The target is PssE, from Altererythrobacter.

Target sequence: MILVTVGTQLPFDRLVQAMDAIQPGLGIEVIAQNWTGSYQPQNIAVQERFGPAEFEQLARHAALIVAHAGIGSVLTARRLGKPIVLMPRTAGFGEHRSDHQLATARKLVGKPGVFIAMDEAELPGAIAKGLAAGDISTAENRGARQLVDAVAEFIHEGGTR

Starting minibinder: SELDAMLEAVKNEYDIGALAFEKPLQTMKEMGAPEEAYNKLLSQYERFKRYAERLIRRIEEAR

Backbone model:
């Protein structure tokens, strides 16, 4: 299955709608966390939010995470060793006050297991790359795992999701 | 080599993990968050940086 998340601060109907349109060609179950989004999909399951334990289980089961370009989603993917596709919100579509997510996405270009779709037209290609990459071995690399665990330990829960 | 691959993976995770501090710190600065909250997060970032630097140094010394 593919897990889609838009975070818990702002809706992102452009992403949810794009995933709804793409899903029939994928033939893979898609479950989307859409927060306060108003788009009503026809091909994918949506839920406003998941409890932390349920979200964790969905993410562990996922073959791919597709998300807004928020650092919280990236950290979850790194912790679980999952490939992630990021599509940034843009100020031009009124999706965010600024282009902070574009800046985040740009800093992550080329990182193993991170795939960037700058818009919905790029999503199918990024999804194909993410599915082909499979789970990342970072969680099995002792040095890298130590840093992944340290991030969680040194940051208290809060606004990074 | 195996140590080279480990070092590369550690550096990639450092770059990603650093964003987990840099983005909230930037947001706090832009929104005028309380100085105490900003300084607390900054101190955790400095601890993370020191931790990562020691780990990288140990790997480099073993190469």
């Amino acid at each position: 299955m593919i897990l889609v998340t838009v975070g818990t601060q702002l809706p992102f109907d452009r992403l949810v709608q794009a995933m709804d349109a793409i899903q029939p060609g994928l033939g893979i179950e898609v479950i989307a966390q859409n927060w306060t989004g108003s788009y009503q999909p026809q091909n994918i399951a949506v839920q406003e939010r998941f409890g932390p334990a349920e979200f964790e289980q969905l993410a562990r089961h996922a073959a791919l995470i597709v998300a807004h370009a928020g650092i919280g989603s990236v950290l979850t993917a790194r912790r679980l060793g999952k490939p992630i596709v990021l599509m940034p919100r843009t100020a031009g579509f009124g999706e965010h006050r600024s282009d902070h997510q574009l800046a985040t996405a740009r800093k992550l270009v080329g990182k193993p297991g991170v795939f960037i779709a700058m818009d919905e037209a790029e999503l199918p290609g990024a999804i194909a790359k993410g599915l082909a990459a499979g789970d990342i071995s970072t969680a099995e690399n002792r040095g890298a795992r130590q840093l992944v665990d340290a991030v969680a330990e040194f940051i208290h829960e809060g606004g990074t999701r | 080599s195996e140590l080279d691959a480990m070092l590369e993976a550690v550096k990639n995770e450092y770059d990603i993990g650093a964003l987990a501090f840099e983005k909230p710190l930037q947001t706090m600065k832009e929104m005028g968050a309380p100085e105490e909250a900003y300084n607390k997060l900054l101190s955790q970032y400095e601890r993370f940086k020191r931790y990562a630097e020691r780990l990288i140094r140990r790997i480099e010394e073993a190469r």

Every structure and effect described here was computed rather than measured.

Following Asn12Tyr and Arg47Leu, the complex showed greatly impaired predicted binding. Asn12, in the binder's first helix, had hydrogen-bonded to target Lys111, while Arg47, in the second, lay against target Phe154. The variant could not be placed reliably, leaving the cause unclear.

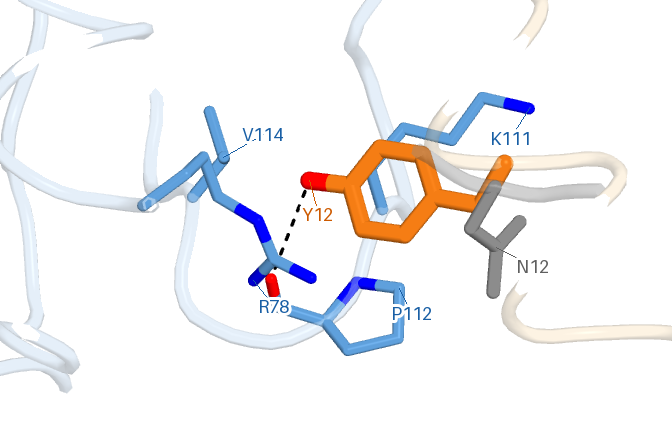
Asn12Tyr near target Lys111 and Pro112, with the old side chain gray, the new one orange and target residues blue. Dashes in these pictures mark polar contacts in a single prediction; only those that persist from model to model count as bonds in the text.

The Ala20Pro and Tyr51Phe variant was predicted to be strongly affinity-lowering. Binder Ala20 had touched target Leu75 and Ile155, and Tyr51 had rested on target Gln146, Leu147 and Ala150. No dependable arrangement emerged; proline may have disrupted the first helix.

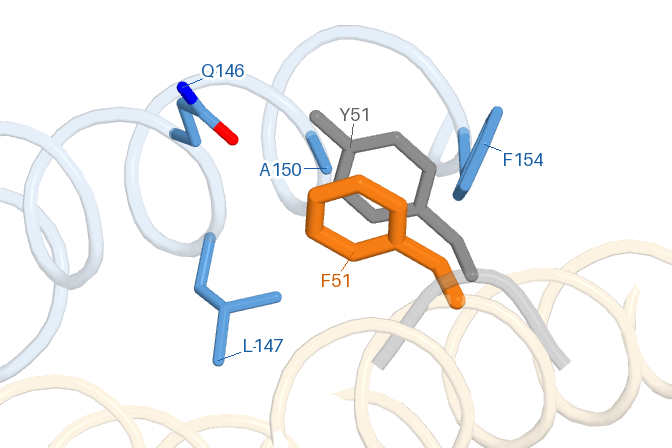
Tyr51Phe, overlaid on the earlier pose, near target Gln146, Leu147, Ala150 and Phe154.

Relative to the parent sequence, Glu13Arg, Phe21Leu, Leu55Ile and Arg58Leu greatly weakened the predicted association. The new complex was too uncertain to interpret, but binder Glu13 had formed a salt bridge with target Arg78, which another arginine could repel. Binder Phe21 and Leu55 had made nonpolar contacts, whereas Arg58 had no regular partner.

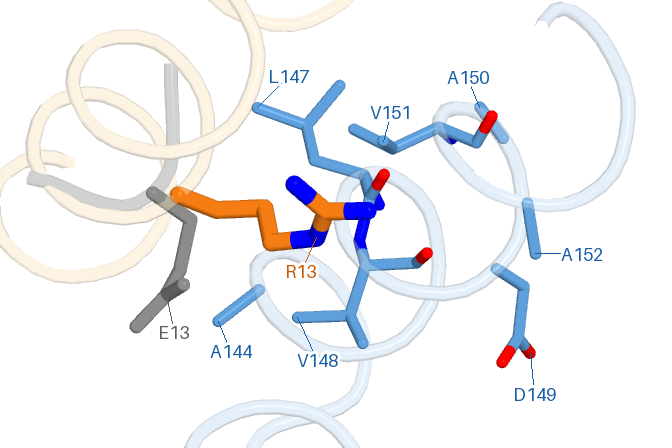
Glu13Arg, overlaid on the earlier pose, near target Ala144, Leu147 and Val148.

With Gly17Phe and Lys23Asp, predicted binding improved greatly, and this became the parent sequence. Both first-helix positions had only grazed the target. As the binder shifted, Phe17 nestled against target Val74, Leu75, Arg78, Val148 and Val151, while Asp23 hydrogen-bonded to target Thr90 and the backbone of Arg89 and Thr90. Covering a largely nonpolar patch and pairing with loop donors could both have helped.

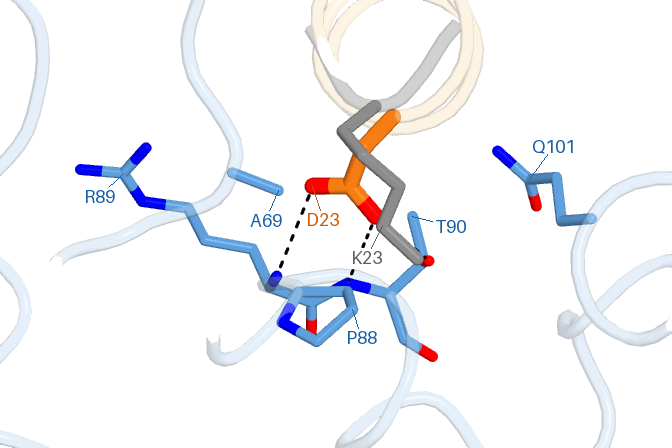
Lys23Asp near target Ala69, Pro88, Arg89 and Thr90, with the old binder overlaid on the new pose.

The variant carrying Ala5Glu, Gln26Met and Lys40Tyr came out as strongly affinity-lowering in the prediction. Binder residue 26 moved from target Thr90 to His100, residue 40 left target Gly158 and Gly159, and residue 5 lost its faint touch on target Asn141. The binder repositioned and its Phe17 lost target Val74, suggesting a poorer fit.

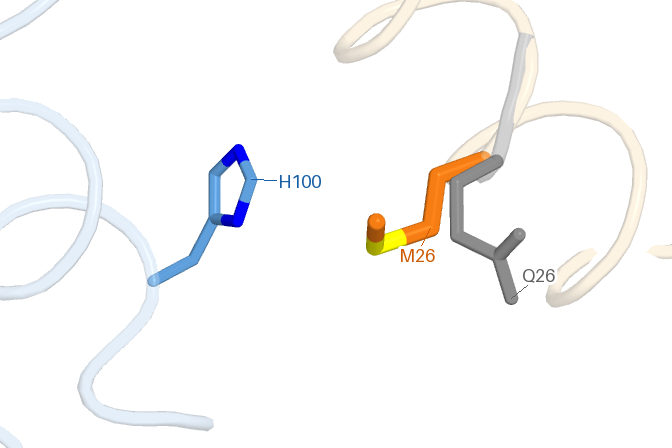
Gln26Met near target His100, with the old binder overlaid on the new pose.

Against the parent sequence, Asn12Asp, Phe21Gln, Asp23Ala and Tyr51Arg sharply weakened the modelled association. No trustworthy placement resulted. Alanine could not reproduce binder Asp23's side-chain hydrogen bonds, and polar replacements for Phe21 and Tyr51 may have suited target Ile71, Ile155, Leu147 and Phe154 poorly.

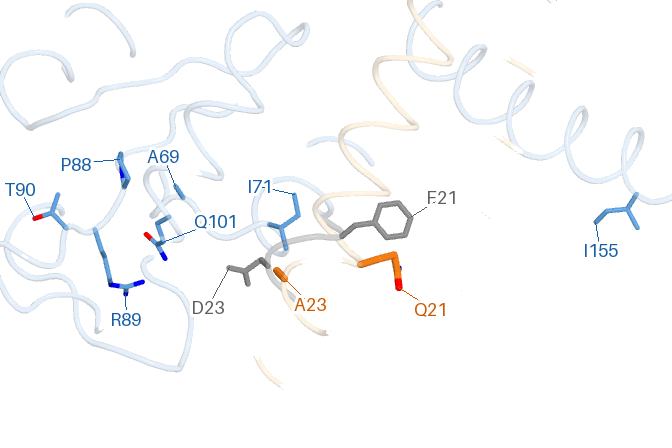
Asp23Ala and Phe21Gln near target Ile71, Arg89, Thr90 and Ile155.

After Gln26Glu and Lys40Ala, the complex showed impaired predicted binding. Binder residue 26 left target Thr90 and only brushed Arg97 and Gln101, while the short Ala40 no longer reached target Gly158 and Gly159. Binder Asp23 also lost its bonds to the target backbone, which may have contributed.

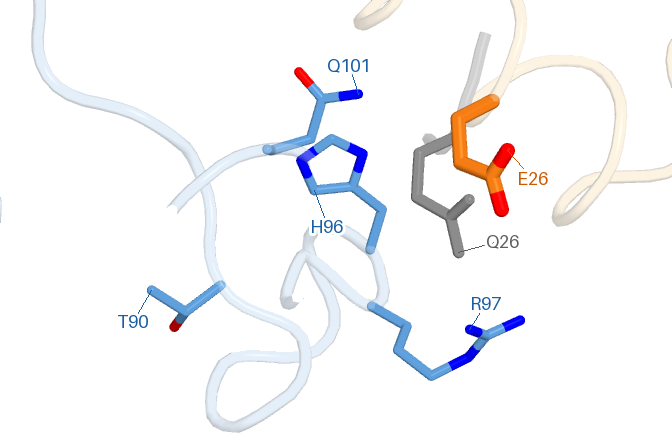
Gln26Glu near target Thr90, His96, Arg97 and Gln101.

The Glu13Trp, Asp23His and Phe48Trp variant was predicted to lower affinity substantially. Its placement was uncertain, but it removed both the acid paired with target Arg78 and the one bonded to target Thr90. It also enlarged the binder ring that had fitted against target Leu147, Val151 and Phe154.

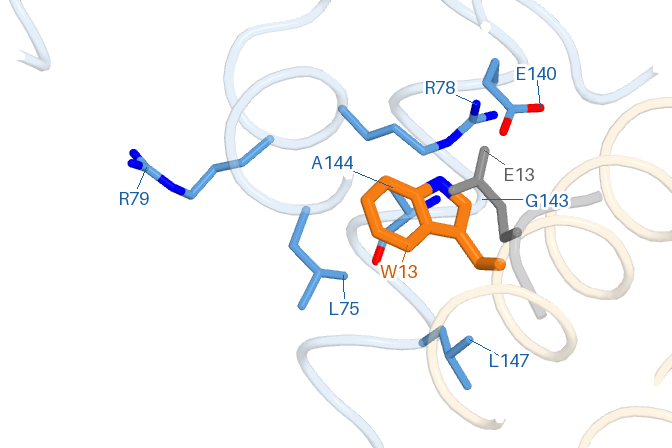
Glu13Trp near target Leu75, Arg78, Ala144 and Leu147.

Compared with the parent sequence, Ala9Ser and Glu13Ser greatly weakened the predicted association. Binder Ser9 only skimmed target Asn141, where alanine had packed, and Ser13 could not keep the salt bridge to target Arg78. The binder shifted, and its Phe17 lost target Val74 and Arg78, hinting that the bridge had helped seat the helix.

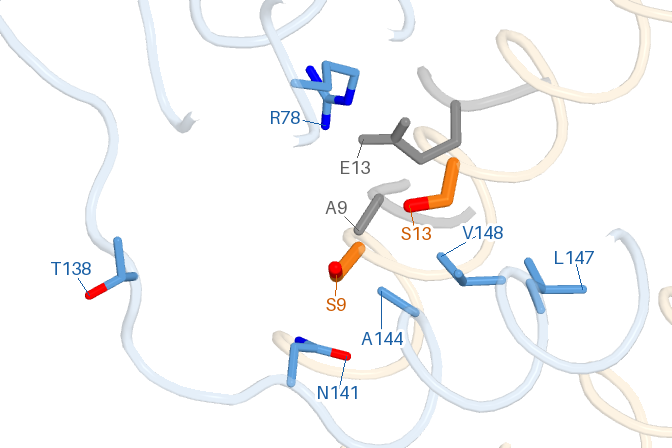
Glu13Ser and Ala9Ser near target Arg78, Asn141 and Ala144.

Following Pro24Asp, Gln26Arg, Thr27Ser and Met31Phe, predicted binding improved, and all four were carried forward. Binder Pro24 had hardly reached the target, but Asp24 met target Gly70 and hydrogen-bonded to the backbone of Ile71. Aspartate suits the exposed amides at the start of a helix, a possible reason for the gain. Binder Arg26 settled against target His100, Ser27 remained peripheral, and Phe31 kept methionine's contact with target Leu10.

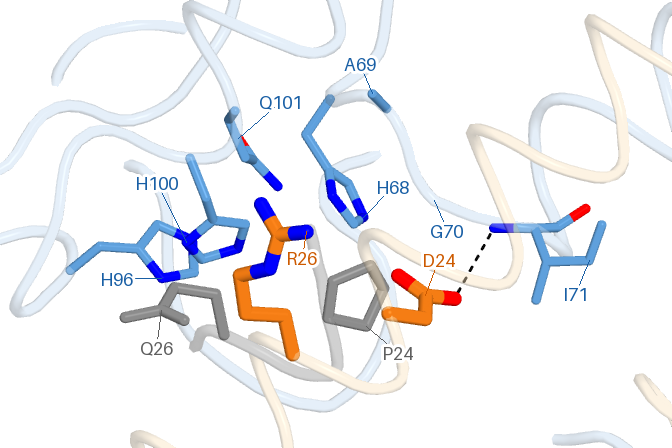
Pro24Asp and Gln26Arg near target Gly70, Ile71 and His100.

The variant with Ala20Ile, Glu30Leu and Lys40Arg was predicted to be roughly affinity-preserving and was not kept. Binder Ile20 added target Ala69 and Gly70 to alanine's contacts with Ile71 and Val74. Binder Leu30 bonded to target Arg97 through its own backbone, and Arg40 gained a bond to the backbone of target Gly158. Binder Phe17 lost target Val74, so gains and losses may have cancelled.

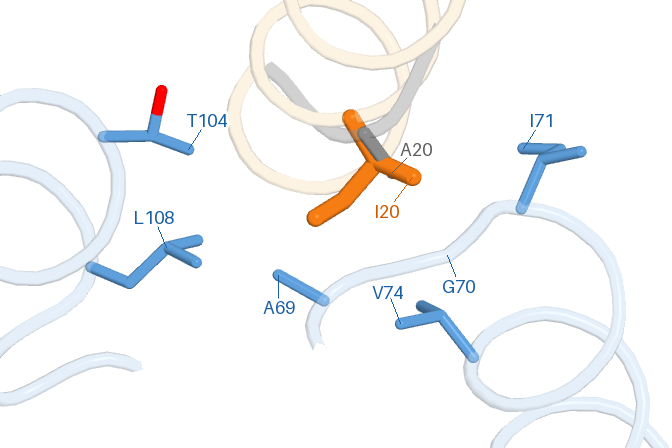
Ala20Ile near target Ala69, Gly70, Ile71 and Val74.

Relative to the parent sequence, Glu13Trp, Tyr14His and Tyr51Phe greatly weakened the computed association. Binder Trp13 touched target Arg78 but could form no salt bridge. Binder residue 14 remained marginal and Phe51 retained tyrosine's packing, making the lost charge pair the likeliest explanation.

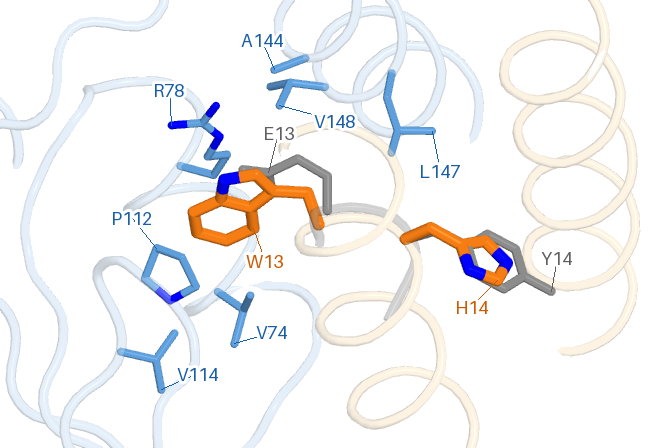
Glu13Trp and Tyr14His near target Arg78, Ala144, Leu147 and Val148.

With Asp23Asn and Arg26Glu, predicted binding was essentially unchanged, and the parent sequence stayed. Binder Asp23 had by now been hydrogen-bonding to target Thr104, while Asn23 bonded to the backbone of target Ala69 instead. Binder Glu26 stayed against target His100 and added a bond to Ser98. Hydrogen bonding seemed to matter more here than a particular charge.

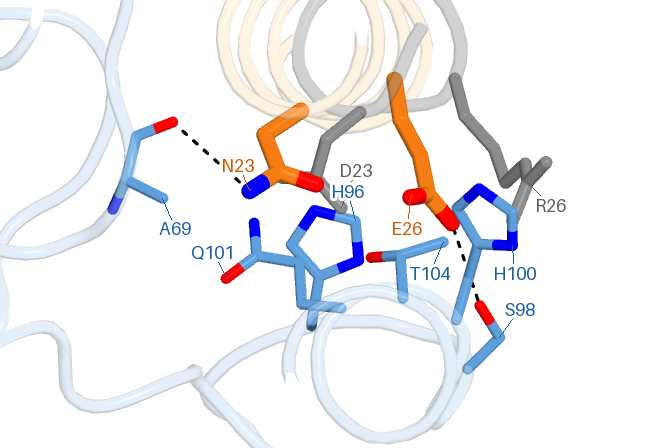
Asp23Asn and Arg26Glu near target Ala69, Ser98, His100 and Thr104.

The Ile16Tyr and Gln44Leu variant was modelled as strongly affinity-lowering. Binder Tyr16 kept isoleucine's contacts with target Arg78, Leu108 and Val114, but traded Lys111 for Val74. In the binder's second helix, Leu44 lost glutamine's hydrogen bond to the backbone of target Phe154 and its contact with Ile155. Either the bulkier ring or the missing amide could have been responsible.

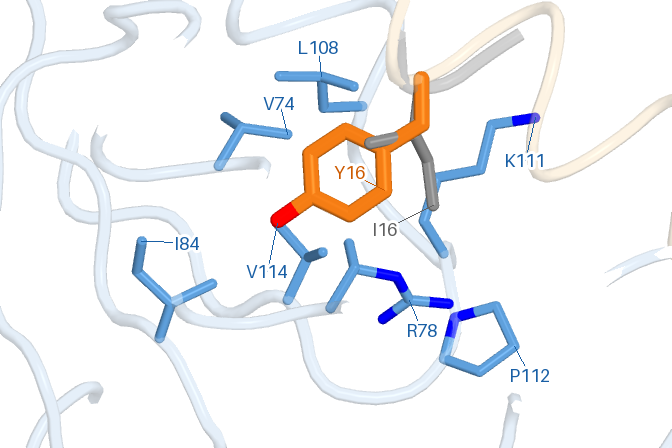
Ile16Tyr near target Val74, Arg78, Leu108, Lys111 and Val114.

Against the parent sequence, Met6Glu, Leu19Ile and Phe31Glu strengthened the predicted association, and all three were adopted. Binder Glu6 kept methionine's contact with target Gly143, adding a bond to its backbone and a salt bridge to Arg142. Binder Glu31 still touched target Leu10 but also reached His96 and Arg97, bonding to the latter's backbone. Binder Ile19 met target Thr104, Lys107 and Leu108 just as leucine had, so the acids plausibly supplied the gain.

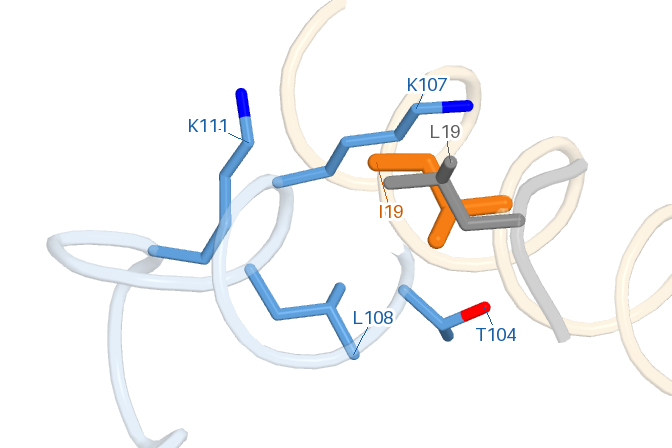
Leu19Ile near target Thr104, Lys107, Leu108 and Lys111.

Following Glu6Ser, Gln44Glu and Arg47Gln, the complex showed impaired predicted binding. Binder Ser6 lost the salt bridge to target Arg142, and Gln47 lost arginine's bridge to target Glu157. Binder Glu44, lacking an amide donor, no longer bonded to the backbone of target Phe154 and Ile155. Packing on target Phe154 survived, pointing to the polar losses as the cause.

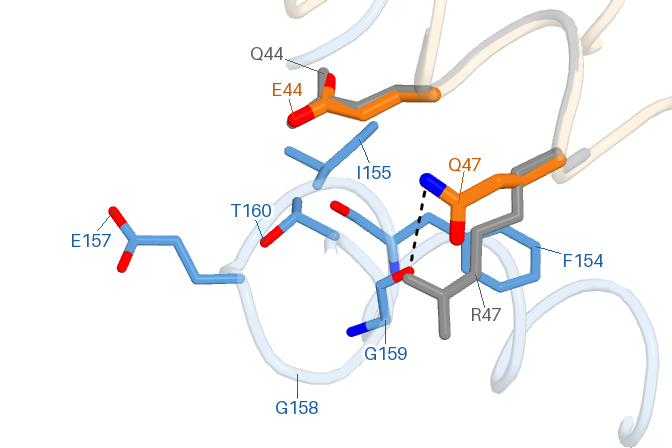
Gln44Glu and Arg47Gln near target Phe154, Ile155 and Glu157.

The best design combined Met6Glu, Gly17Phe, Leu19Ile, Lys23Asp, Pro24Asp, Gln26Arg, Thr27Ser and Phe31Glu, the last replacing the original methionine by way of phenylalanine. It was predicted to bind far better than the starting minibinder.

Final sequence: SELDAELEAVKNEYDIFAIAFEDDLRSMKEEGAPEEAYNKLLSQYERFKRYAERLIRRIEEAR

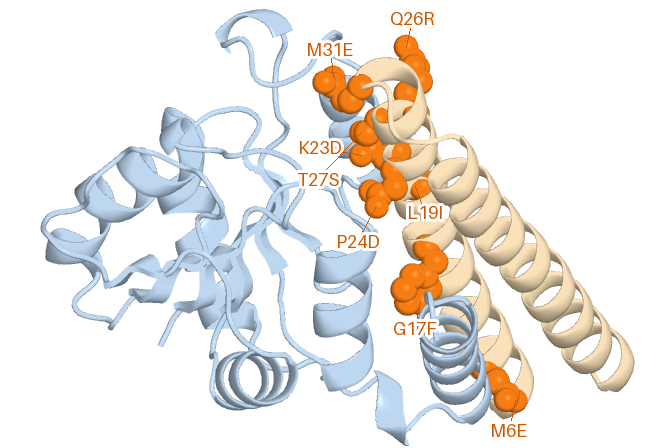
The final complex, with the target pale blue, the binder pale orange and side chains that differ from the start as orange spheres.

Although no change was tested alone, the predictions favored a nonpolar center with well-matched polar edges. On the binder, that meant Phe17 against target Val74, Leu75, Val148 and Val151, supported by aliphatic residues at 16, 19 and 20. Binder aromatics at 21, 48 and 51 covered target Leu147, Val151, Phe154 and Ile155.

Around this center, the predictions favored binder glutamates at 13 and 6 for target Arg78 and Arg142, and at 31 beside target Arg97. They also favored a small hydrogen-bonding residue at binder position 23, Asp24 at the backbone of target Ile71, a long basic residue at 40, an amide donor at 44 and Arg47 opposite target Glu157.

The clearest thing to avoid was replacing binder Glu13, since every variant that did so was predicted to bind far worse. Proline at 20, tyrosine at 16 and polar replacements for the central aromatics also appeared only in variants with large predicted losses.